The target is a bacterial protein containing a polymerase beta nucleotidyltransferase domain. Its binding site is mostly helical, with acidic side chains set among polar, aromatic and aliphatic ones.

Target sequence: MCYIKLMEINKENIEQYAIEHGIKFLVLFGSQAMGTVREESDYDVAVLTTKKGNIADFNNYIELLHFLSDLFGIPDNKIDLTNLNKVNTFHRYEVISSGILLYGDEDEYAAHKAFAFKEYIDSQPLFALEKFLIKKRQKILKEMIAATR

Starting nanobody (VHH) sequence: QVQLQESGGGLVQAGGSLRLSCAASGGTSSIETMGWFRQAPGKEREFVAASRLNSGRTYYADSVRGRFTISRDNAKNTVYLEMNSLKPEDTAVYYCAADPLLRPTPSSPSSYKFWGQGTQVTVSS

The two are predicted to dock like this:
């Protein structure tokens, strides 16, 4: 009992639900998407919505959870939902690097991926600079301590 | 063409039990949802119970909750309706319904594309 069989999913169900509930993207990611499934692995599903469909609203969250449970034939507690409307740069990149698009316009998703990748890359020099400044401050403190001996 | 075959109807005394079966066959579409509706003479068709075949999630009308149980056998594309503590008010023609999609309102007849011929259930007092 290890993975979702994507070829067996009726895509018409996803399309109808998505139009009604304001779903822009559904993405399977994590171990199920990469084929590294373990027996107790959860299904990691990321979703991008319109404002109407945002899963910060508990009713929207529950409805989507039930829909995915019914679609995949797995229990609710085996599904972890990630709200792409509210993720940081690293998490967004994590989803796109391992994700399989279950629903969404492929051209719009490609643009979304390109933006997320660029955002991630643009953040690297700031992280590198931050690390450098921390190490430099630590070195200065060590030298000050040594000088008082 | 999906075909629905109902069985198990009949006459039973109040307080008794019956088990209805409905098997889906034919057609090229997978079935996502199956349900039961009933219609008494001179009344509108009424929702009884439904199941999402893939997840096993169930839905019940308030009038039957706790007395009726829907279950499924996915290997056979079959659902069962176990009816306990039957009342004369439960007398009706029971219809099996099925749909290839996960529509949001399983209690609505408009959510179902395929329908059986119906089976009579009569509960005598």
């Amino acid at each position: 009992m290890c993975y979702i069989k994507l070829m067996e999913i009726n895509k018409e169900n996803i399309e109808q639900y998505a139009i009604e509930h304001g779903i822009k993207f559904l993405v399977l990611f994590g171990s199920q998407a990469m084929g590294t499934v373990r027996e107790e692995s959860d299904y990691d599903v990321a979703v991008l919505t319109t404002k109407k469909g945002n899963i910060a609203d508990f009713n929207n969250y529950i409805e989507l959870l039930h829909f995915l449970s019914d679609l995949f034939g797995i229990p609710d507690n085996k599904i972890d939902l990630t709200n792409l409307n509210k993720v940081n740069t690293f998490h967004r990149y994590e989803v796109i690097s391992s994700g399989i698009l279950l629903y969404g316009d492929e051209d719009e998703y490609a643009a979304h991926k390109a933006f997320a990748f660029k955002e991630y890359i643009d953040s690297q020099p700031l992280f590198a600079l931050e690390k450098f400044l921390i190490k430099k401050r630590q070195k200065i403190l060590k030298e000050m301590i040594a000088a008082t001996r | 063409q999906v075909q629905l075959q109902e069985s198990g109807g009949g006459l039973v005394q109040a307080g008794g039990s019956l088990r209805l079966s409905c098997a889906a066959s034919g057609g090229t579409s997978s079935i996502e949802t199956m349900g039961w509706f009933r219609q008494a003479p001179g009344k509108e068709r009424e929702f009884v119970a439904a199941s999402r075949l893939n997840s096993g999630r169930t839905y019940y009308a308030d009038s039957v909750r706790g007395r009726f149980t829907i279950s499924r056998d996915n290997a056979k594309n079959t659902v069962y309706l176990e009816m306990n503590s039957l009342k004369p008010e439960d007398t009706a023609v029971y219809y099996c319904a099925a749909d290839p999609l996960l529509r949001p309102t399983p209690s609505s007849p408009s959510s179902y594309k395929f329908w059986g011929q119906g089976t009579q259930v009569t509960v005598s007092s």

Every structure here is computed, and every gain or loss is a calculated estimate rather than a measurement. Numbering is sequential along each chain, with no antibody scheme, and all mutations are in the binder.

At the start, the binder's CDR2 gathers R52, N54, S55 and R57 around target D70. CDR3 rests L101 and L102 on the helices, and E32 in CDR1 hydrogen bonds to target N13.

Problem 1. What does L101->Q in CDR3 do to the starting design?

Solution. The variant is predicted to bind far worse. Leucine lies against target E12 and N13, whereas glutamine leaves the binder with no reliable placement. Although those neighbours are polar, their carbon atoms may offer a surface that suits leucine.

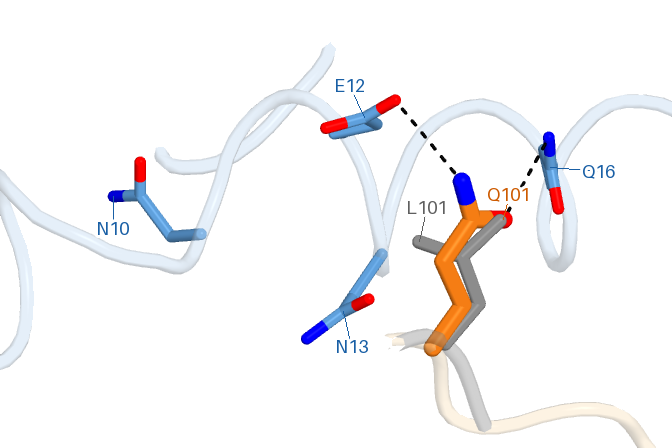
L101->Q near target N10, E12, N13 and Q16, with the old side chain gray, the new one orange and target residues blue. Dashes in these pictures mark polar contacts in a single prediction; some don't hold up in repeat predictions, and the text doesn't count them.

Problem 2. How does L101->H compare with the starting design?

Solution. It is predicted to be highly damaging. With a flat, polar ring replacing the leucine against target E12 and N13, no convincing complex emerges. Both substitutions suggest a preference for a nonpolar side chain here.

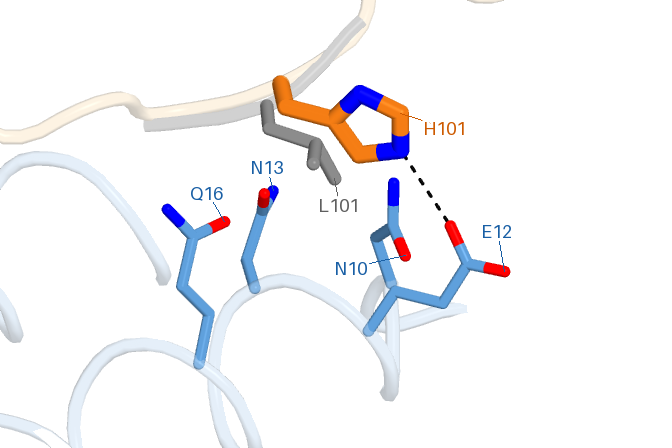
L101->H beside target E12, N13 and Q16.

Problem 3. What follows from L102->W, one position along CDR3?

Solution. The design is predicted to bind far better and becomes the running best. Leucine touches target N13, F67, D70 and L71. Tryptophan keeps the backbone hydrogen bond to N13 and the packing against F67 and D70, leaves L71, and reaches Y17, E63 and H66. It also hydrogen bonds to D70. Its broad ring probably covers this partly aromatic surface more fully, while offering an NH donor that leucine lacks.

Elsewhere, binder P100 gains a backbone hydrogen bond to target N13, binder E32 loses its bond to that residue, and binder N54 no longer rests on target G73.

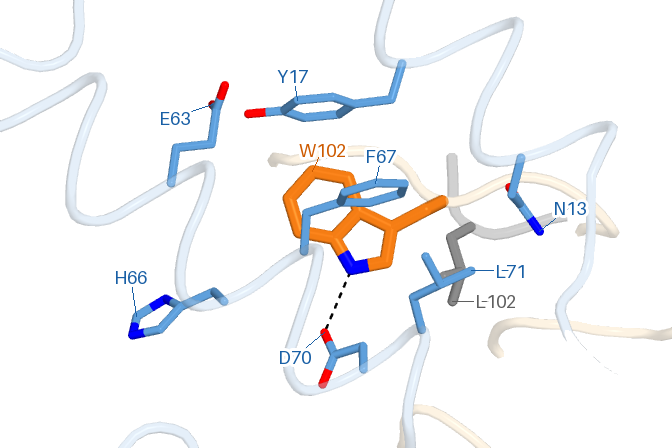
L102->W among target N13, Y17, E63, H66, F67 and D70.

Problem 4. With W102 carried forward, what do N54->Y and L101->H do together?

Solution. The pair is predicted to bind much worse than the running best. Binder N54 hydrogen bonds to the backbone of target D70 and L71, and binder L101 now lies against target E12, N13 and Q16. The variant cannot be placed reliably. Given trial 2, histidine could explain the loss, leaving tyrosine's effect unknown.

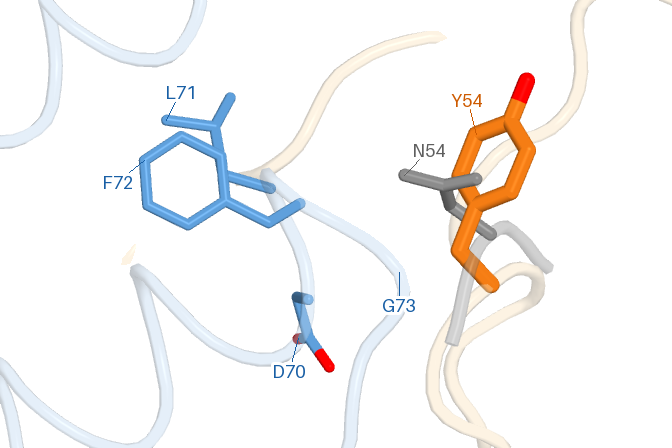
N54->Y beside target D70, L71, F72 and G73.

Problem 5. What is the effect of S30->T in CDR1 with P104->F in CDR3?

Solution. The combination is predicted to be severely damaging. Binder S30 only grazes target N10, as binder P104 does target E63, so these contacts do not explain why the variant lacks a dependable bound structure. Proline may help shape CDR3, but neither mutation is tested alone.

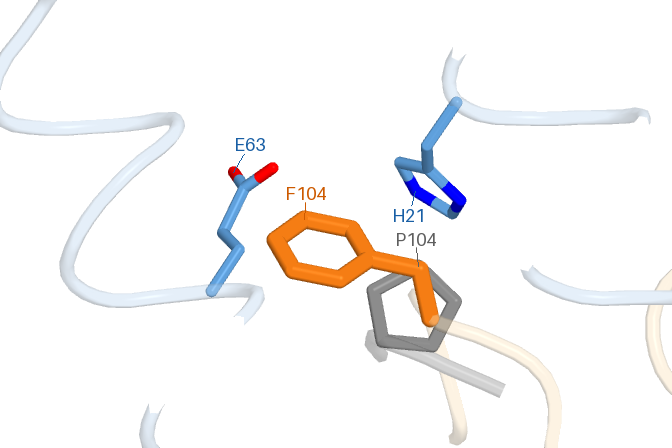
P104->F near target H21 and E63.

Problem 6. How does the running best respond to W102->V with R103->K?

Solution. Predicted binding is far worse, with no trustworthy arrangement of the complex. Valine removes the ring that spans target Y17, H66 and F67. Binder R103 forms a salt bridge with target E20, and lysine keeps the charge with less reach. This trial cannot separate the two effects.

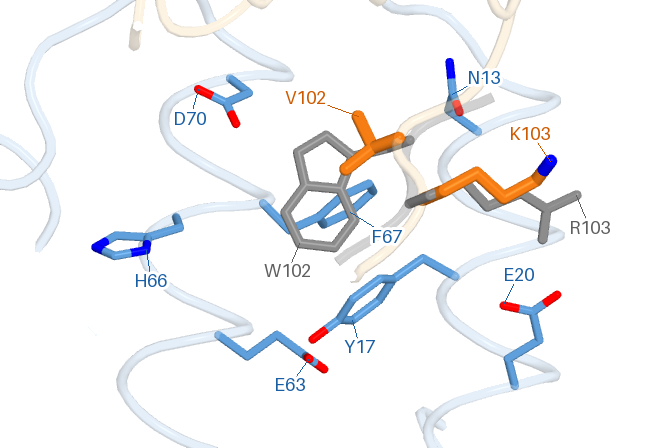
W102->V and R103->K laid onto the earlier design's pose, near target Y17, E20, F67 and D70.

Problem 7. What does W102->V do alone?

Solution. It too is predicted to bind far worse, again without a reliable placement, so the loss does not require R103->K. Valine is shorter than both leucine and tryptophan and probably cannot span the patch. Its side chain also cannot hydrogen bond to target D70.

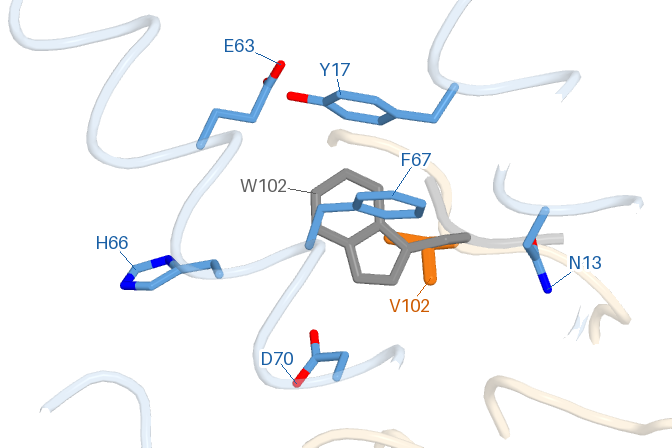
W102->V laid onto the earlier design's pose, among target Y17, H66, F67 and D70.

Problem 8. What happens with N54->D and L101->Q?

Solution. Together they are predicted to be very damaging, and the binder's position becomes uncertain. Aspartate removes the amide donor from a residue that bonds to the backbone of target D70 and L71, and brings negative charge near D70. However, glutamine at binder position 101 already fares badly in trial 1, so aspartate cannot be singled out.

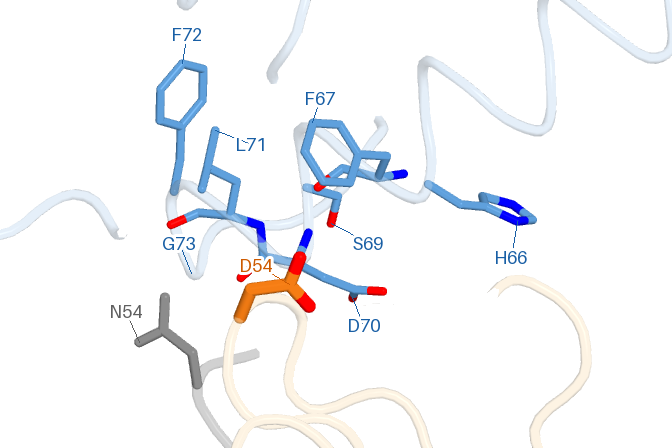
N54->D laid onto the earlier design's pose, near target D70, L71 and G73.

Problem 9. How does S55->Q in CDR2 fare?

Solution. The variant is predicted to bind much worse. Serine sits against target D70 and hydrogen bonds to it, while glutamine yields no credible complex. Glutamine can also form hydrogen bonds, but may be too long for this close approach.

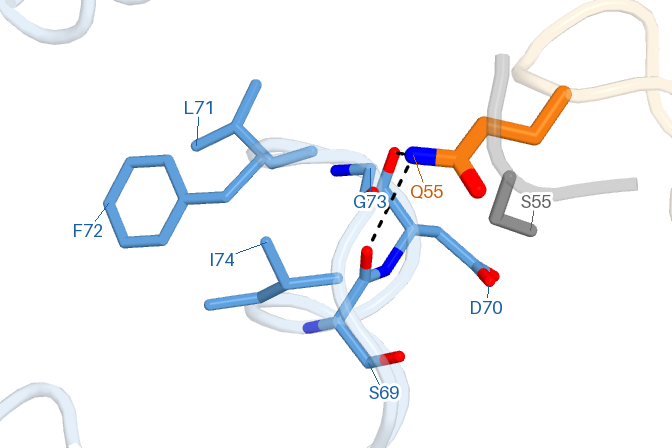
S55->Q near target S69, D70 and G73.

Problem 10. What does R57->D in CDR2 change?

Solution. The mutation is predicted to be strongly damaging. Arginine lies against target H66, hydrogen bonds to S69 and forms salt bridges with D70 and D76. The variant has no dependable bound position, plausibly because a short, negative side chain forfeits that reach and repels both aspartates.

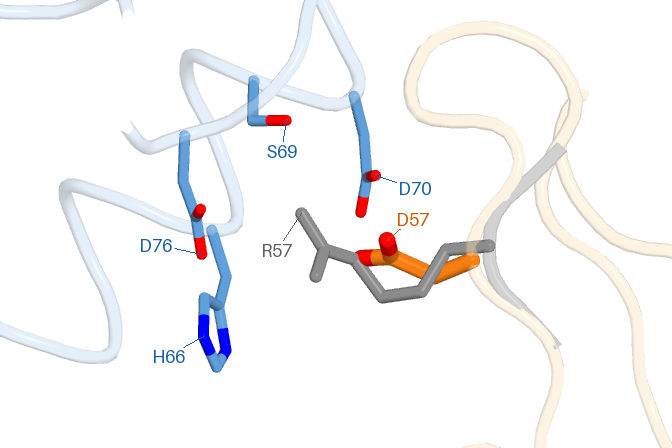
R57->D laid onto the earlier design's pose, with target H66, S69, D70 and D76.

Problem 11. What comes of E32->M in CDR1 with R52->K in CDR2?

Solution. The pair is predicted to be advantageous, and both mutations join W102 in the running best. Glutamate at 32 sits near the like charge of target D70, whereas neutral methionine settles against target L71. Lysine at 52 preserves arginine's packing and salt bridge with D70. Less repulsion and added nonpolar contact are a plausible explanation, though neither mutation is isolated.

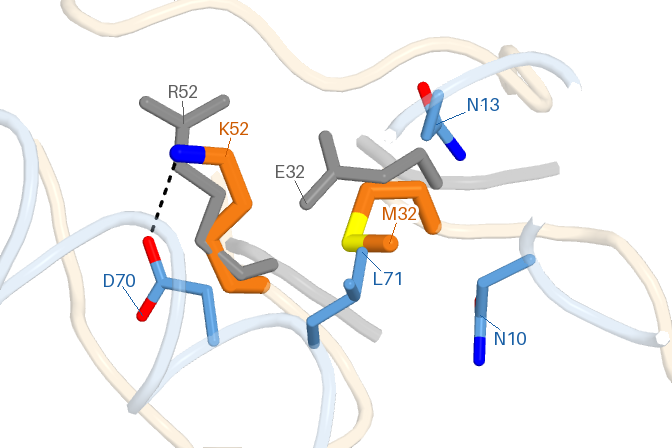
E32->M and R52->K with target N10, N13, D70 and L71.

Problem 12. On this running best, what do L101->E and P104->K do?

Solution. The variant is predicted to bind far worse and cannot be positioned with confidence. Beforehand, binder L101 rests on target E12 and binder P104 on target E63. Glutamate may repel E12, and although lysine could in principle pair with E63, removing proline may loosen the loop. Their separate effects are unknown.

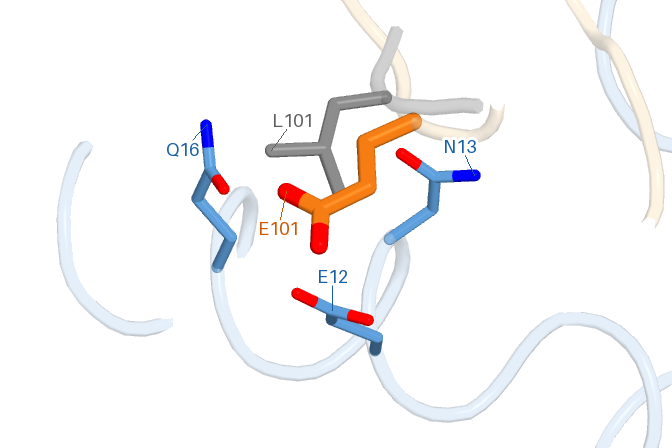
L101->E laid onto the earlier design's pose, beside target E12, N13 and Q16.

Problem 13. What is the result of K52->H?

Solution. It is predicted to be highly damaging. Histidine still touches target D70, and binder R57 gains packing there, but lysine's salt bridge is gone. Arginine and lysine both make that bridge while histidine is mostly neutral, suggesting that positive charge matters at 52.

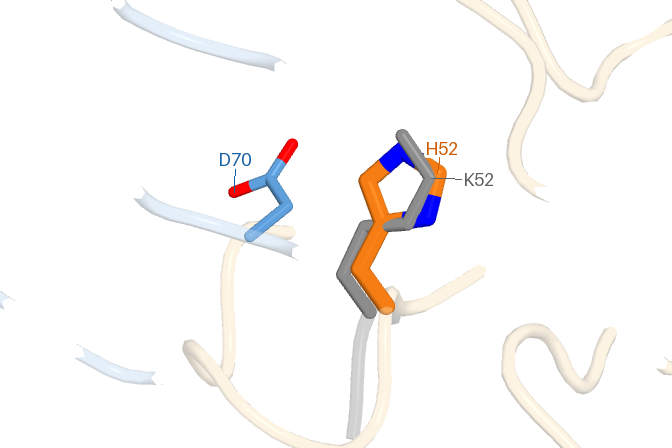
K52->H beside target D70.

Problem 14. How do N54->I and P104->I fare together?

Solution. They are predicted to make binding much worse. Isoleucine at 54 trades a hydrogen bond to the backbone of target L71 for packing against L71 and F72, while isoleucine at 104 keeps contact with target E63. Binder R57 gains packing on target D70, but binder K52 loses its salt bridge there and binder W102 loses contact with E63. The new packing apparently fails to offset these losses, which could stem from either mutation.

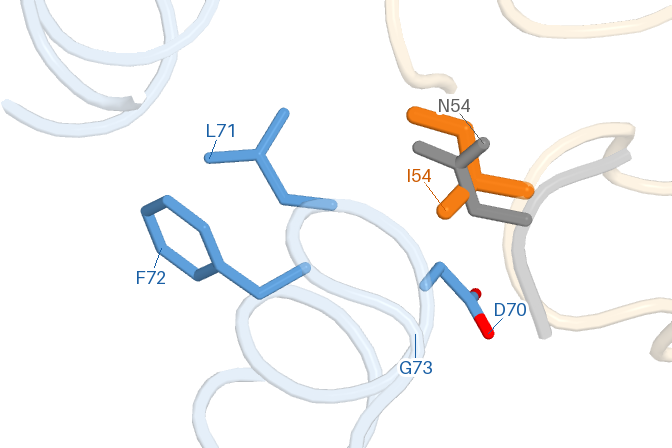
N54->I beside target D70, L71, F72 and G73.

Problem 15. What does S55->P do?

Solution. The variant is predicted to bind worse. Proline gives up serine's hydrogen bond and packing with target D70 and only brushes G73. Binder N54 shifts its hydrogen bond from the backbone of target L71 to that of I74 and gains contact with D70 and G73, while binder P104 loses its packing on target E63. The new contacts may explain why the loss is milder than with glutamine.

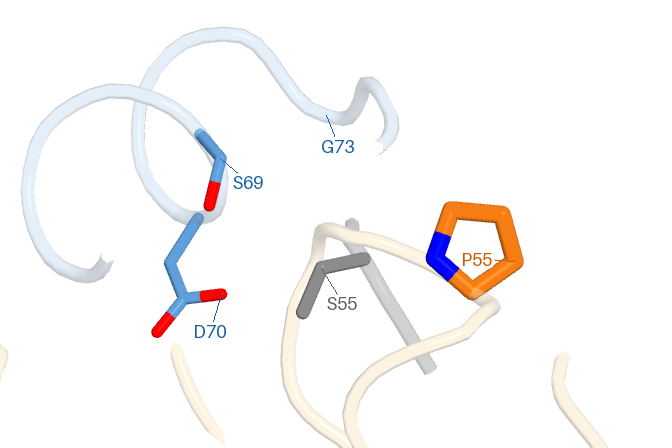
S55->P near target S69, D70 and G73.

The best design overall carries E32->M, R52->K and L102->W. It is predicted to bind far better than the start, with moderate confidence in its modelled interface.

Final sequence: QVQLQESGGGLVQAGGSLRLSCAASGGTSSIMTMGWFRQAPGKEREFVAASKLNSGRTYYADSVRGRFTISRDNAKNTVYLEMNSLKPEDTAVYYCAADPLWRPTPSSPSSYKFWGQGTQVTVSS

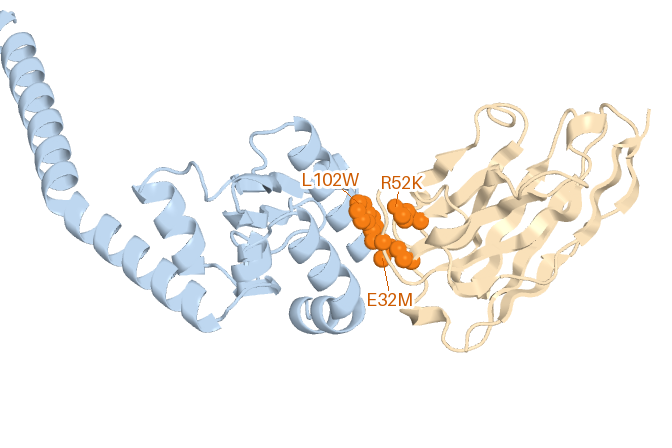
The final complex, with the target pale blue, the binder pale orange and the side chains from E32->M, R52->K and L102->W as orange spheres.

The predictions favor a binder organized around target D70. In CDR3, they favor tryptophan at 102, bonding to D70 and covering target Y17, E63, H66 and F67, with leucine at 101 against target E12. The backbone at binder positions 100 and 102 holds target N13. In CDR2, they favor positive side chains at 52 and 57 and a small hydrogen bonding serine at 55. Methionine at 32, asparagine at 54 and proline at 104 also appear suitable, though that evidence comes only from paired mutations.

The predictions argue against polar replacements at binder position 101, a short side chain at 102, glutamine or proline at 55, and removing or reversing the positive charges that face target D70 and D76.